A nanobody against an actinomycete carrier domain

The most distinctive residue at this site is a serine at the start of a helix, with a methionine next door and exposed phenylalanines nearby. It belongs to our target, a carrier domain-containing protein from Actinomycetes. Every structure and outcome here comes from computer prediction, and nothing has been measured in an assay.

The target sequence is: MTHPDPAPRPELVALVRQAWAEVLDTDEDAVPLETGFFEAGGNSMLLVLLGDVLGDTAGTPLDPVELFQHSTVRAQAGLLAEVEQGAQPHA

The starting binder, a nanobody numbered sequentially along its chain, is: QVQLVESGGGLVQAGGSLRLSCAASGFTLSDYDAYWYRQAPGKEREWVAAIIVLFNMAEYADSVKGRFTISRDNAKNTVYLQMNSLKPEDTAVYYCYVDDDDDYWGQGTQVTVSA

This is the structural model for those sequences.
Amino acid sequence: MTHPDPAPRPELVALVRQAWAEVLDTDEDAVPLETGFFEAGGNSMLLVLLGDVLGDTAGTPLDPVELFQHSTVRAQAGLLAEVEQGAQPHA
Amino acid sequence: QVQLVESGGGLVQAGGSLRLSCAASGFTLSDYDAYWYRQAPGKEREWVAAIIVLFNMAEYADSVKGRFTISRDNAKNTVYLQMNSLKPEDTAVYYCYVDDDDDYWGQGTQVTVSA
């Protein structure tokens, strides 16, 4: 019955949005929250860079395949939330 | 000289299928991400699908998921869009696009889906 977390924390969304702005070389306010990275002007080289930026911020490497499959700002914020929890809560 | 040439468009009844081709010359297509866009009359150009060089994986707009498949034949330097279960809403000019320094676009191929 219970499934993954609801909407990710606003600070994680903001963090991903800022990374997109840096990678896409645009204003953070112009970064859409629900548009896919490739639809928003991204490409494979920029996706690798995005993974590096997010990985540095999150303190752990991020798999580019996961970023591709979770292609929106909100989806990637959700991915970061899962990475922080290490796939399950810790004591 | 860099060139993208789309082909395979035409008139088809709803529920039918078409396969679009985008032949590239002047560069190696597999070095770059390739995209299909479409534009209906009076509308802005809309992203349809991408095949990315990273892991040779594909992504699709929600409106075409499960019906369209993008693929690539590196030996022919060509990207394809297989369109199944076509709907009148899919009527548009379809463009091939490669994100390179100069942003290469094809000339487009018309797809018309009749009710």
């Amino acid at each position: 019955m219970t499934h993954p977390d609801p909407a990710p924390r606003p600070e994680l969304v903001a963090l991903v949005r800022q990374a997109w702005a840096e990678v896409l070389d645009t204003d953070e306010d112009a970064v859409p929250l629900e548009t896919g990275f490739f639809e928003a002007g991204g490409n494979s080289m920029l996706l690798v860079l995005l993974g590096d930026v997010l990985g540095d911020t999150a303190g752990t490497p991020l798999d580019p395949v996961e970023l591709f499959q979770h292609s929106t700002v909100r989806a990637q914020a959700g991915l970061l939330a899962e990475v922080e929890q290490g796939a399950q809560p810790h004591a | 000289q860099v060139q993208l040439v789309e082909s395979g468009g035409g008139l088809v009844q709803a529920g039918g299928s078409l396969r679009l081709s985008c032949a590239a010359s002047g560069f190696t297509l597999s070095d770059y991400d390739a995209y299909w866009y479409r534009q209906a009359p009076g509308k802005e150009r809309e992203w349809v699908a991408a095949i990315i060089v990273l892991f040779n994986m594909a992504e699709y707009a929600d409106s075409v998921k499960g019906r369209f498949t993008i693929s690539r034949d590196n030996a022919k330097n060509t990207v394809y869009l297989q369109m199944n279960s076509l709907k009148p809403e899919d009527t548009a000019v379809y463009y091939c696009y490669v994100d390179d320094d100069d942003d290469y676009w094809g000339q487009g191929t018309q797809v018309t889906v009749s009710a």

In the binder's CDR1, Asp33 hydrogen-bonds to target Ser44, while Tyr35 rests on target Phe38 and bonds to the Gly42 backbone. CDR2, including Ile52, Leu54, Phe55 and Met57, covers a largely hydrophobic patch running from target Phe38 and Val48 to Pro64, Val65 and Phe68. At the edges, binder Glu59 bonds to target Ser71, Asp99 in CDR3 bonds to Asn43, and framework Trp47 meets Glu39. The changes are all in the binder, and the partners I name are the target's.

We begin with Asp33 to Thr, Phe55 to Leu and Ala58 to Gly, which together are predicted to diminish binding. Asp33 holds both the side chain and backbone of Ser44, and Phe55 covers Pro64 and Val65. Smaller replacements may fall short, but the new complex is too uncertain to tell.

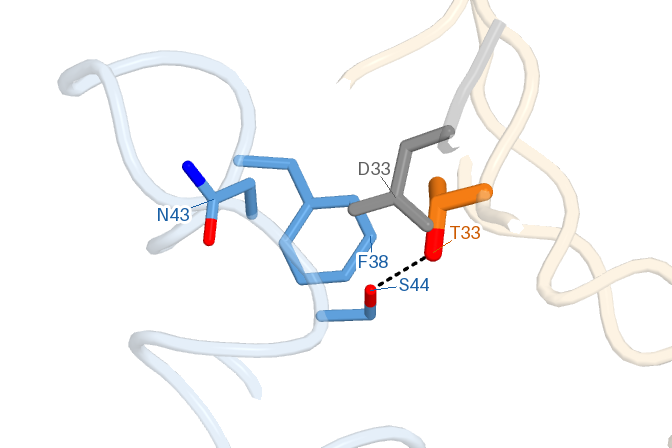
Asp33 to Thr near Phe38, Asn43 and Ser44, with the old side chain gray, the new one orange and target residues blue. Throughout, dashed lines are the polar contacts of just the one model drawn; only those that persist from model to model count as bonds in the text.

Next come Leu54 to Pro and Ala58 to Pro, and this design is predicted to bind worse. Leu54 touches Val48 and hydrogen-bonds through its backbone to Ser44, while Ala58 only grazes Phe68. Proline lacks an amide hydrogen and restricts the backbone, so it may distort the loop, though no reliable placement emerges.

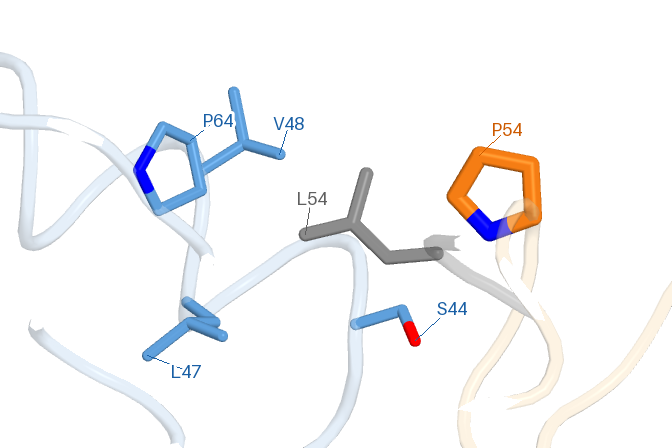
Leu54 to Pro, laid onto the earlier pose, near Ser44, Val48 and Pro64.

Phe55 to Trp with Glu59 to Gly is predicted to diminish binding. A larger ring must fit beside Pro64 and Val65, and glycine gives up the side chain that reaches Phe68 and Ser71. Either could matter, and the new contacts are uncertain.

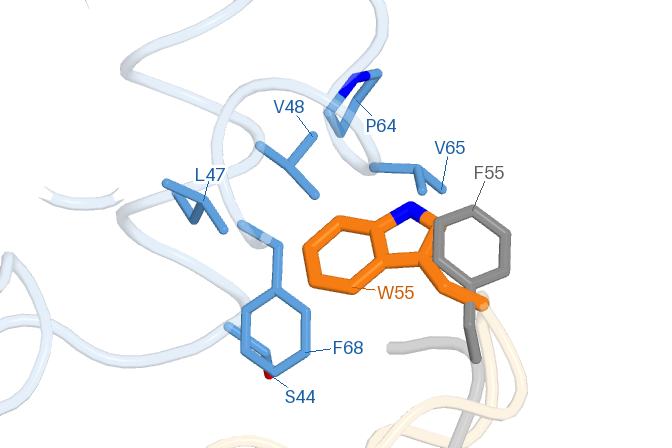
Phe55 to Trp among Val48, Pro64, Val65 and Phe68.

With Asp33 to Tyr and Glu59 to Met, predicted binding is worse. Both changes replace carboxylates that hydrogen-bond to serines, Ser44 and Ser71 respectively. Tyrosine may also be too bulky beside Ser44, but there is no dependable structure to check.

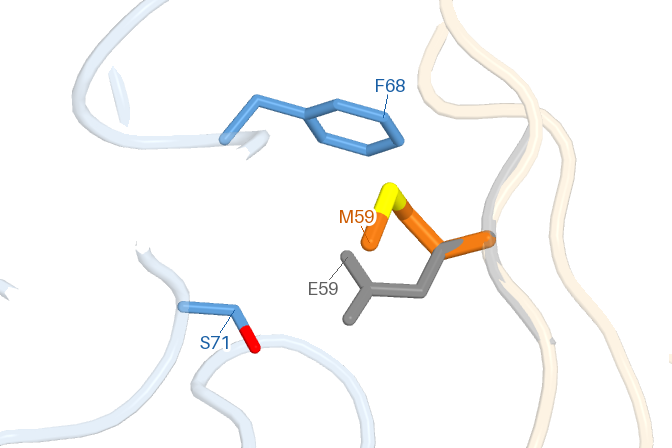
Glu59 to Met, overlaid on the earlier pose, beside Phe68 and Ser71.

Another design pairs Val53 to Ile with Glu59 to Gly and is predicted to bind worse. Val53 only brushes Ser44, whereas Glu59 engages Phe68 and Ser71. Both designs with Gly59 fall behind and dock unreliably, which hints that a side chain is useful here.

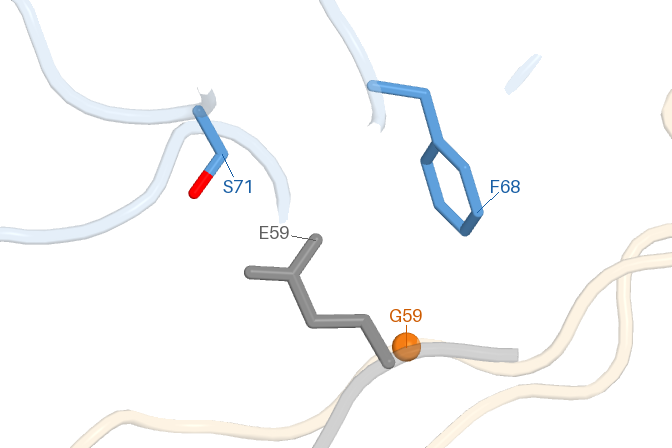
Glu59 to Gly next to Phe68 and Ser71.

Tyr35 to His, Phe55 to Met and Asp99 to Thr leave predicted binding about the same. His35 keeps only faint contact with Phe38 and Gly42, and Thr99 loses the bond to Asn43. Flexible Met55 trades Pro64 for Phe68 while keeping Val65, which may compensate. The best design so far is still the starting one.

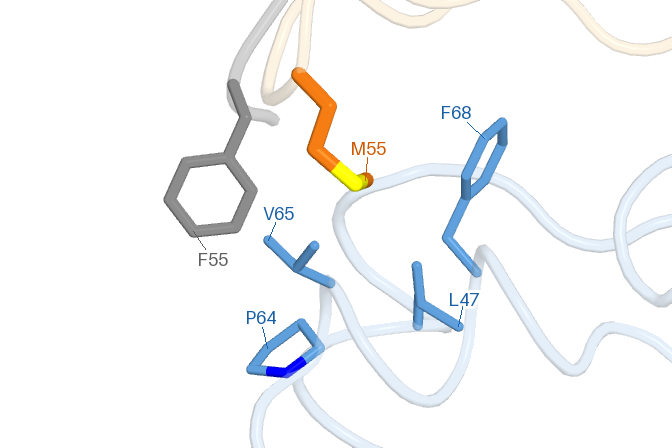
Phe55 to Met among Pro64, Val65 and Phe68.

Now take Leu54 to Ile and Asp99 to Gln, where predicted binding is essentially unchanged. Isoleucine keeps a hydrophobic group for Val48, and glutamine could in principle bond to Asn43. The modelled placement is doubtful, so we cannot say that either does.

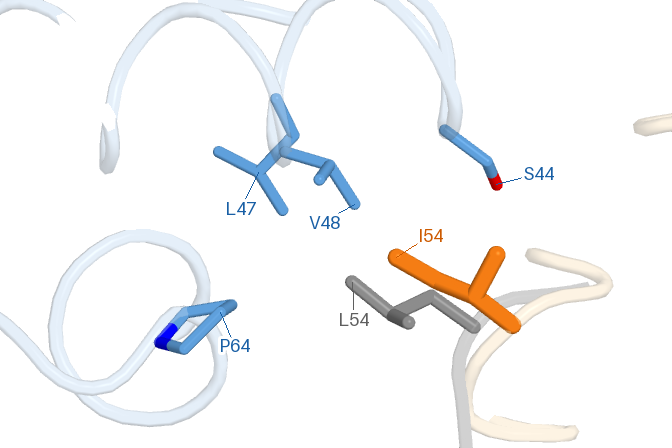
Leu54 to Ile near Ser44, Val48 and Pro64.

Combining Tyr35 to Trp, Leu54 to Val and Phe55 to Met is predicted to diminish binding. Tryptophan lacks the hydroxyl that can reach the Gly42 backbone, and valine offers less reach toward Val48. Met55 has appeared without an overall penalty, so suspicion falls on the other changes, though the complex is poorly defined.

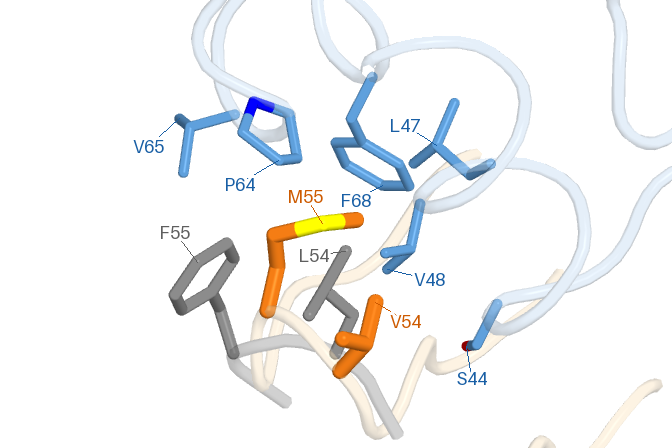
Phe55 to Met and Leu54 to Val near Ser44, Val48, Pro64, Val65 and Phe68.

The design with Phe55 to Glu and Ala58 to Leu is predicted to bind worse. It puts a charge where a ring covers Pro64 and Val65, and adds bulk near Phe68. A carboxylate plausibly suits that greasy surface poorly, but no trustworthy arrangement confirms it.

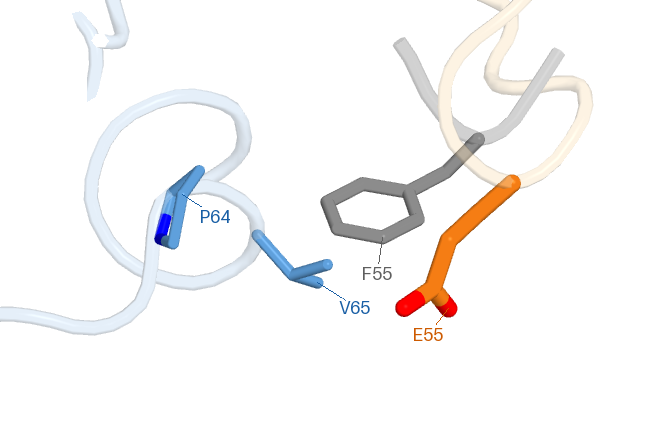
Phe55 to Glu beside Pro64 and Val65.

For Ile52 to Leu, Phe55 to Tyr and Glu59 to Tyr, the prediction is worse binding. These positions meet Phe38 and Phe68, Pro64 and Val65, and Phe68 and Ser71, respectively. With much of CDR2's face altered and the docking uncertain, no single change can be blamed.

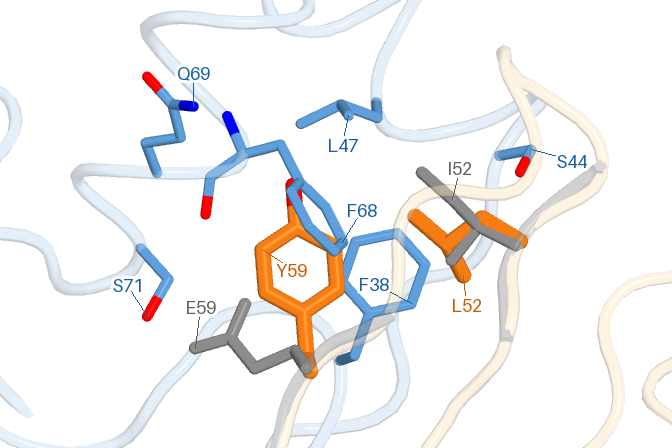
Glu59 to Tyr and Ile52 to Leu, laid onto the earlier pose, near Phe38, Ser44, Phe68 and Ser71.

Leu54 to Arg with Asp99 to Glu makes little difference to predicted binding. The longer Glu99 bonds to both Asn43 and Ser44 and reaches Met45, while binder Tyr35, Ala50 and Ala61 gain contacts too. However, Arg54 loses the Ser44 bond and hardly meets Val48, and Glu59 releases Ser71. Gains and losses seem to cancel.

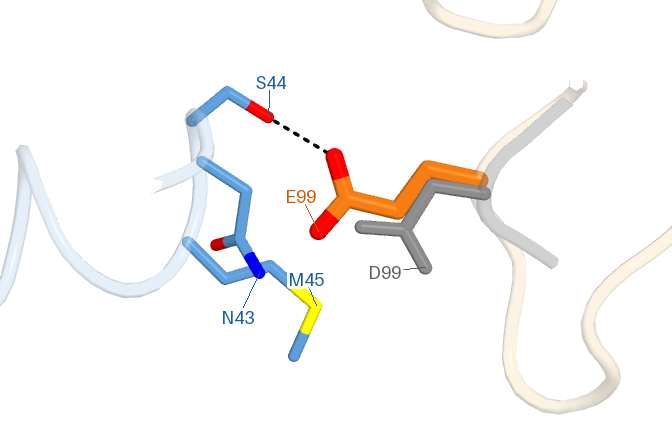
Asp99 to Glu, with the old binder laid onto the new pose, beside Asn43, Ser44 and Met45.

Leu54 to Pro returns, now with Ala58 to Asp, and is predicted to diminish binding. Again the backbone bond to Ser44 and the contact with Val48 are at stake, and again the placement is unreliable. Proline is the common suspect, although both designs also alter position 58.

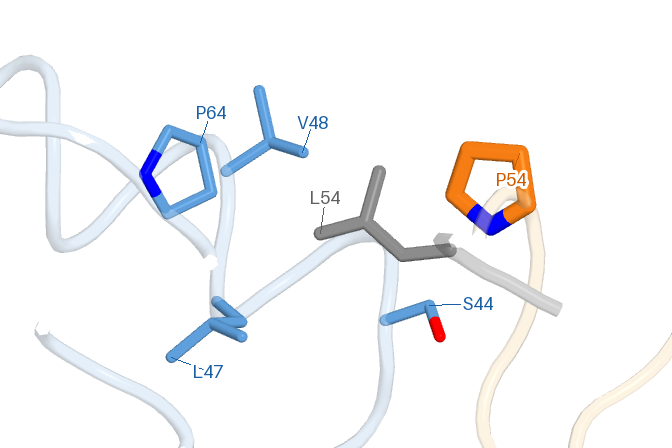
Leu54 to Pro, superposed on the earlier pose, near Ser44, Leu47 and Val48.

Ser30 to Asn and Ile52 to Glu are predicted to boost binding. Position 30 makes no lasting contact in either form. Glu52 still lies against Phe38 and Phe68 and adds a hydrogen bond to Ser44, so its nonpolar stem and polar tip may both be useful. Binder Ala50 gains Phe38, Leu54 settles against Ser44, and Glu59 leaves Ser71 for Gly36. This becomes the best design so far, and both changes carry forward.

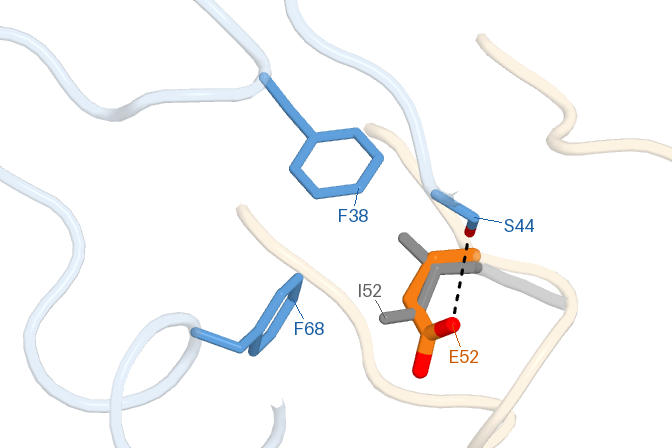
Ile52 to Glu among Phe38, Ser44 and Phe68.

On that background, Phe55 to Met and Glu59 to His give a design predicted to bind worse. Glu59 now bonds to the backbone of target Glu39, close to that residue's own negative charge. Histidine should ease the repulsion, but the Phe55 ring also leaves Pro64 and Val65, and the uncertain structure cannot explain the decline.

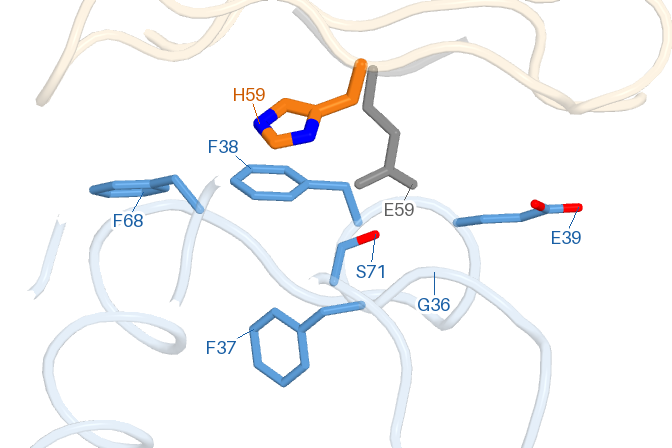
Glu59 to His near Gly36, Phe38, Glu39 and Phe68.

Val53 to Phe with Glu59 to Tyr is predicted to boost binding greatly. Position 53 exchanges a backbone bond to Ser44 for a ring lying over Ser44 and Met45. Tyr59 removes the like-charge pairing with Glu39, rests against Phe38 and Ser71, and bonds to the Phe68 backbone. Binder Phe55 gains Phe68, though Glu52 loses its Ser44 bond. Both rings plausibly help, but Tyr59 also appeared in a design that fell behind, so context seems to matter. Both changes join the best design so far.

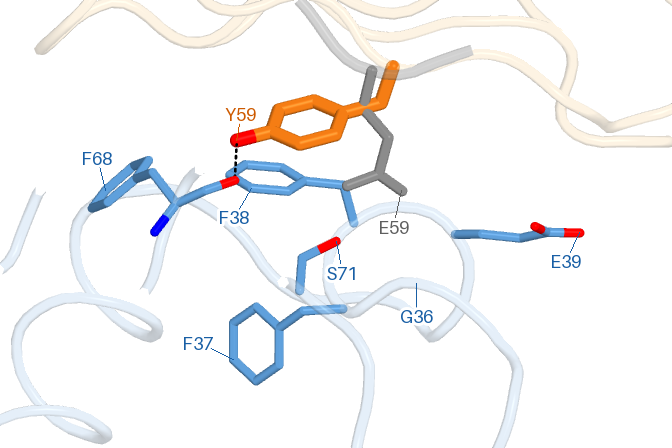
Glu59 to Tyr among Phe38, Glu39, Phe68 and Ser71.

In CDR3, Asp99 to Thr, Asp100 to Gly and Asp101 to Glu are predicted to boost binding. Thr99 touches Asn43 without the former hydrogen bond, positions 100 and 101 have no steady partners before or after, and binder Trp47 loses contact with Phe38. The contacts do not explain the gain, although less negative charge may suit this acidic target. We keep all three changes.

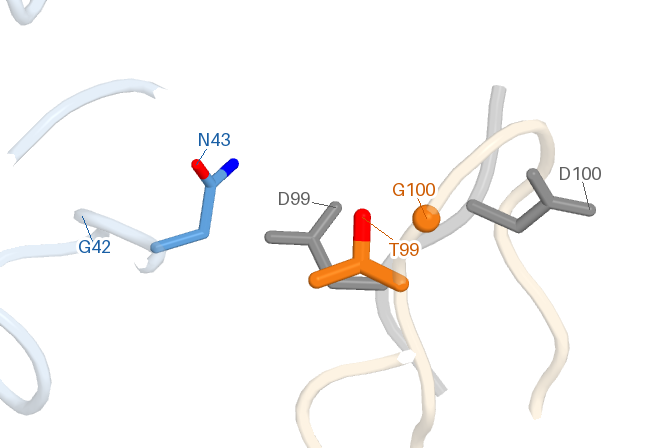
Asp99 to Thr and Asp100 to Gly near Gly42 and Asn43.

With Tyr35 to Phe, Phe53 to Ile and Tyr59 to Trp, the design is predicted to bind far worse. Phe35 keeps Phe38 but loses the Gly42 backbone bond, and Ile53 leaves Met45 and only skims Ser44. Trp59 touches Phe38, Phe68 and Ser71, yet makes no bond to the Phe68 backbone. The missing hydroxyls and the lost ring may all contribute.

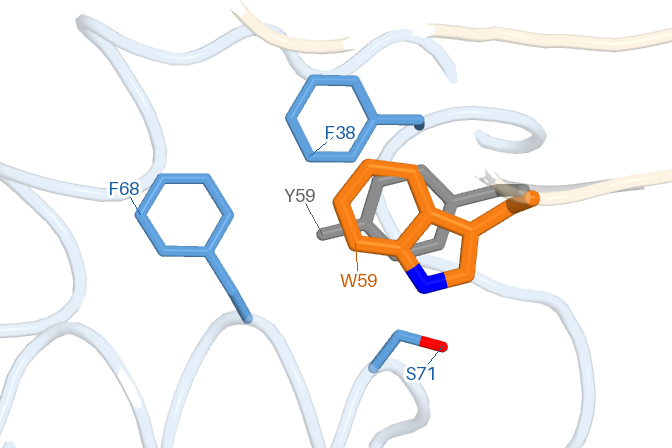
Tyr59 to Trp beside Phe38, Phe68 and Ser71.

Leu54 to Ile, Tyr59 to Glu and Thr99 to Gln are predicted to diminish binding sharply. Ile54 keeps Ser44 but loses Met45 and Phe68, and binder Phe55 also leaves Phe68. Glu59 swaps the Phe68 bond for backbone bonds to Phe38 and Glu39, bringing like charges together again, while Gln99 bonds to Asn43. The new bonds apparently cannot offset the repulsion and lost hydrophobic cover.

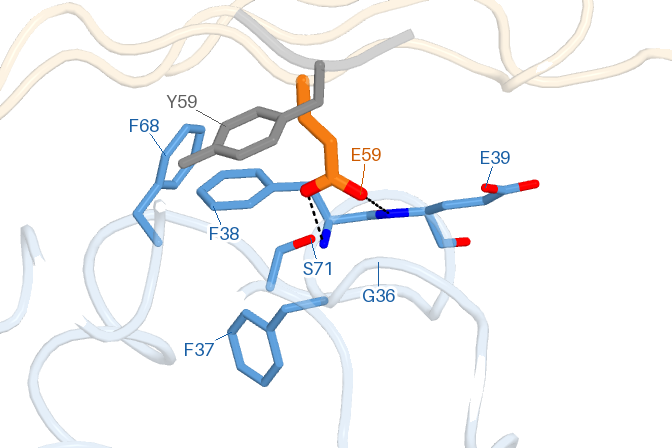
Tyr59 to Glu near Gly36, Phe38, Glu39 and Phe68.

The best design overall carries Asn30, Glu52, Phe53, Tyr59, Thr99, Gly100 and Glu101. It is predicted to bind far better than the start, with a confidently modelled interface.

Its sequence is: QVQLVESGGGLVQAGGSLRLSCAASGFTLNDYDAYWYRQAPGKEREWVAAIEFLFNMAYYADSVKGRFTISRDNAKNTVYLQMNSLKPEDTAVYYCYVTGEDDYWGQGTQVTVSA

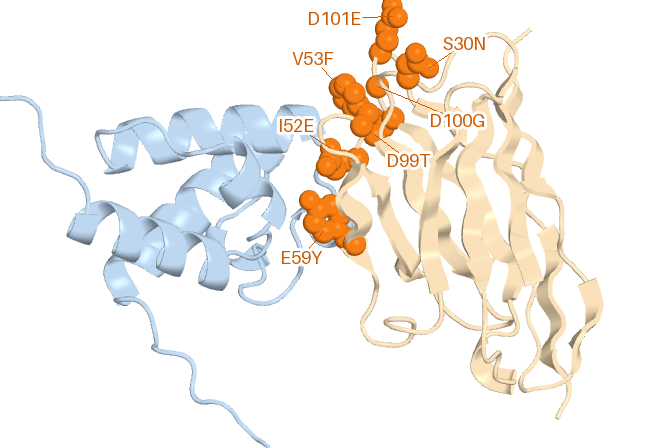
The whole final complex, with the target pale blue, the binder pale orange and side chains that differ from the start as orange spheres.

So what does this target want? The predictions favor broad cover of its hydrophobic patch, anchored by well-placed hydrogen bonds. Around target Ser44 and Met45, that means a small acceptor like Asp at binder position 33, an aromatic ring at 53 and leucine at 54. Tyrosines at 35 and 59 rest their rings on Phe38 and bond to the backbones of Gly42 and Phe68. Binder Glu52 lies against Phe38 and Phe68, while Phe55 and Met57 cover the surface from Pro64 to Gln69. Position 99 appears tolerant, with no need for a bond to Asn43.

The predictions argue against proline at 54, glycine at 59, an acid at 59 beside target Glu39, a charge at 55, and giving up the tyrosine hydroxyls. Because the changes always come in groups, these are preferences inferred from combinations.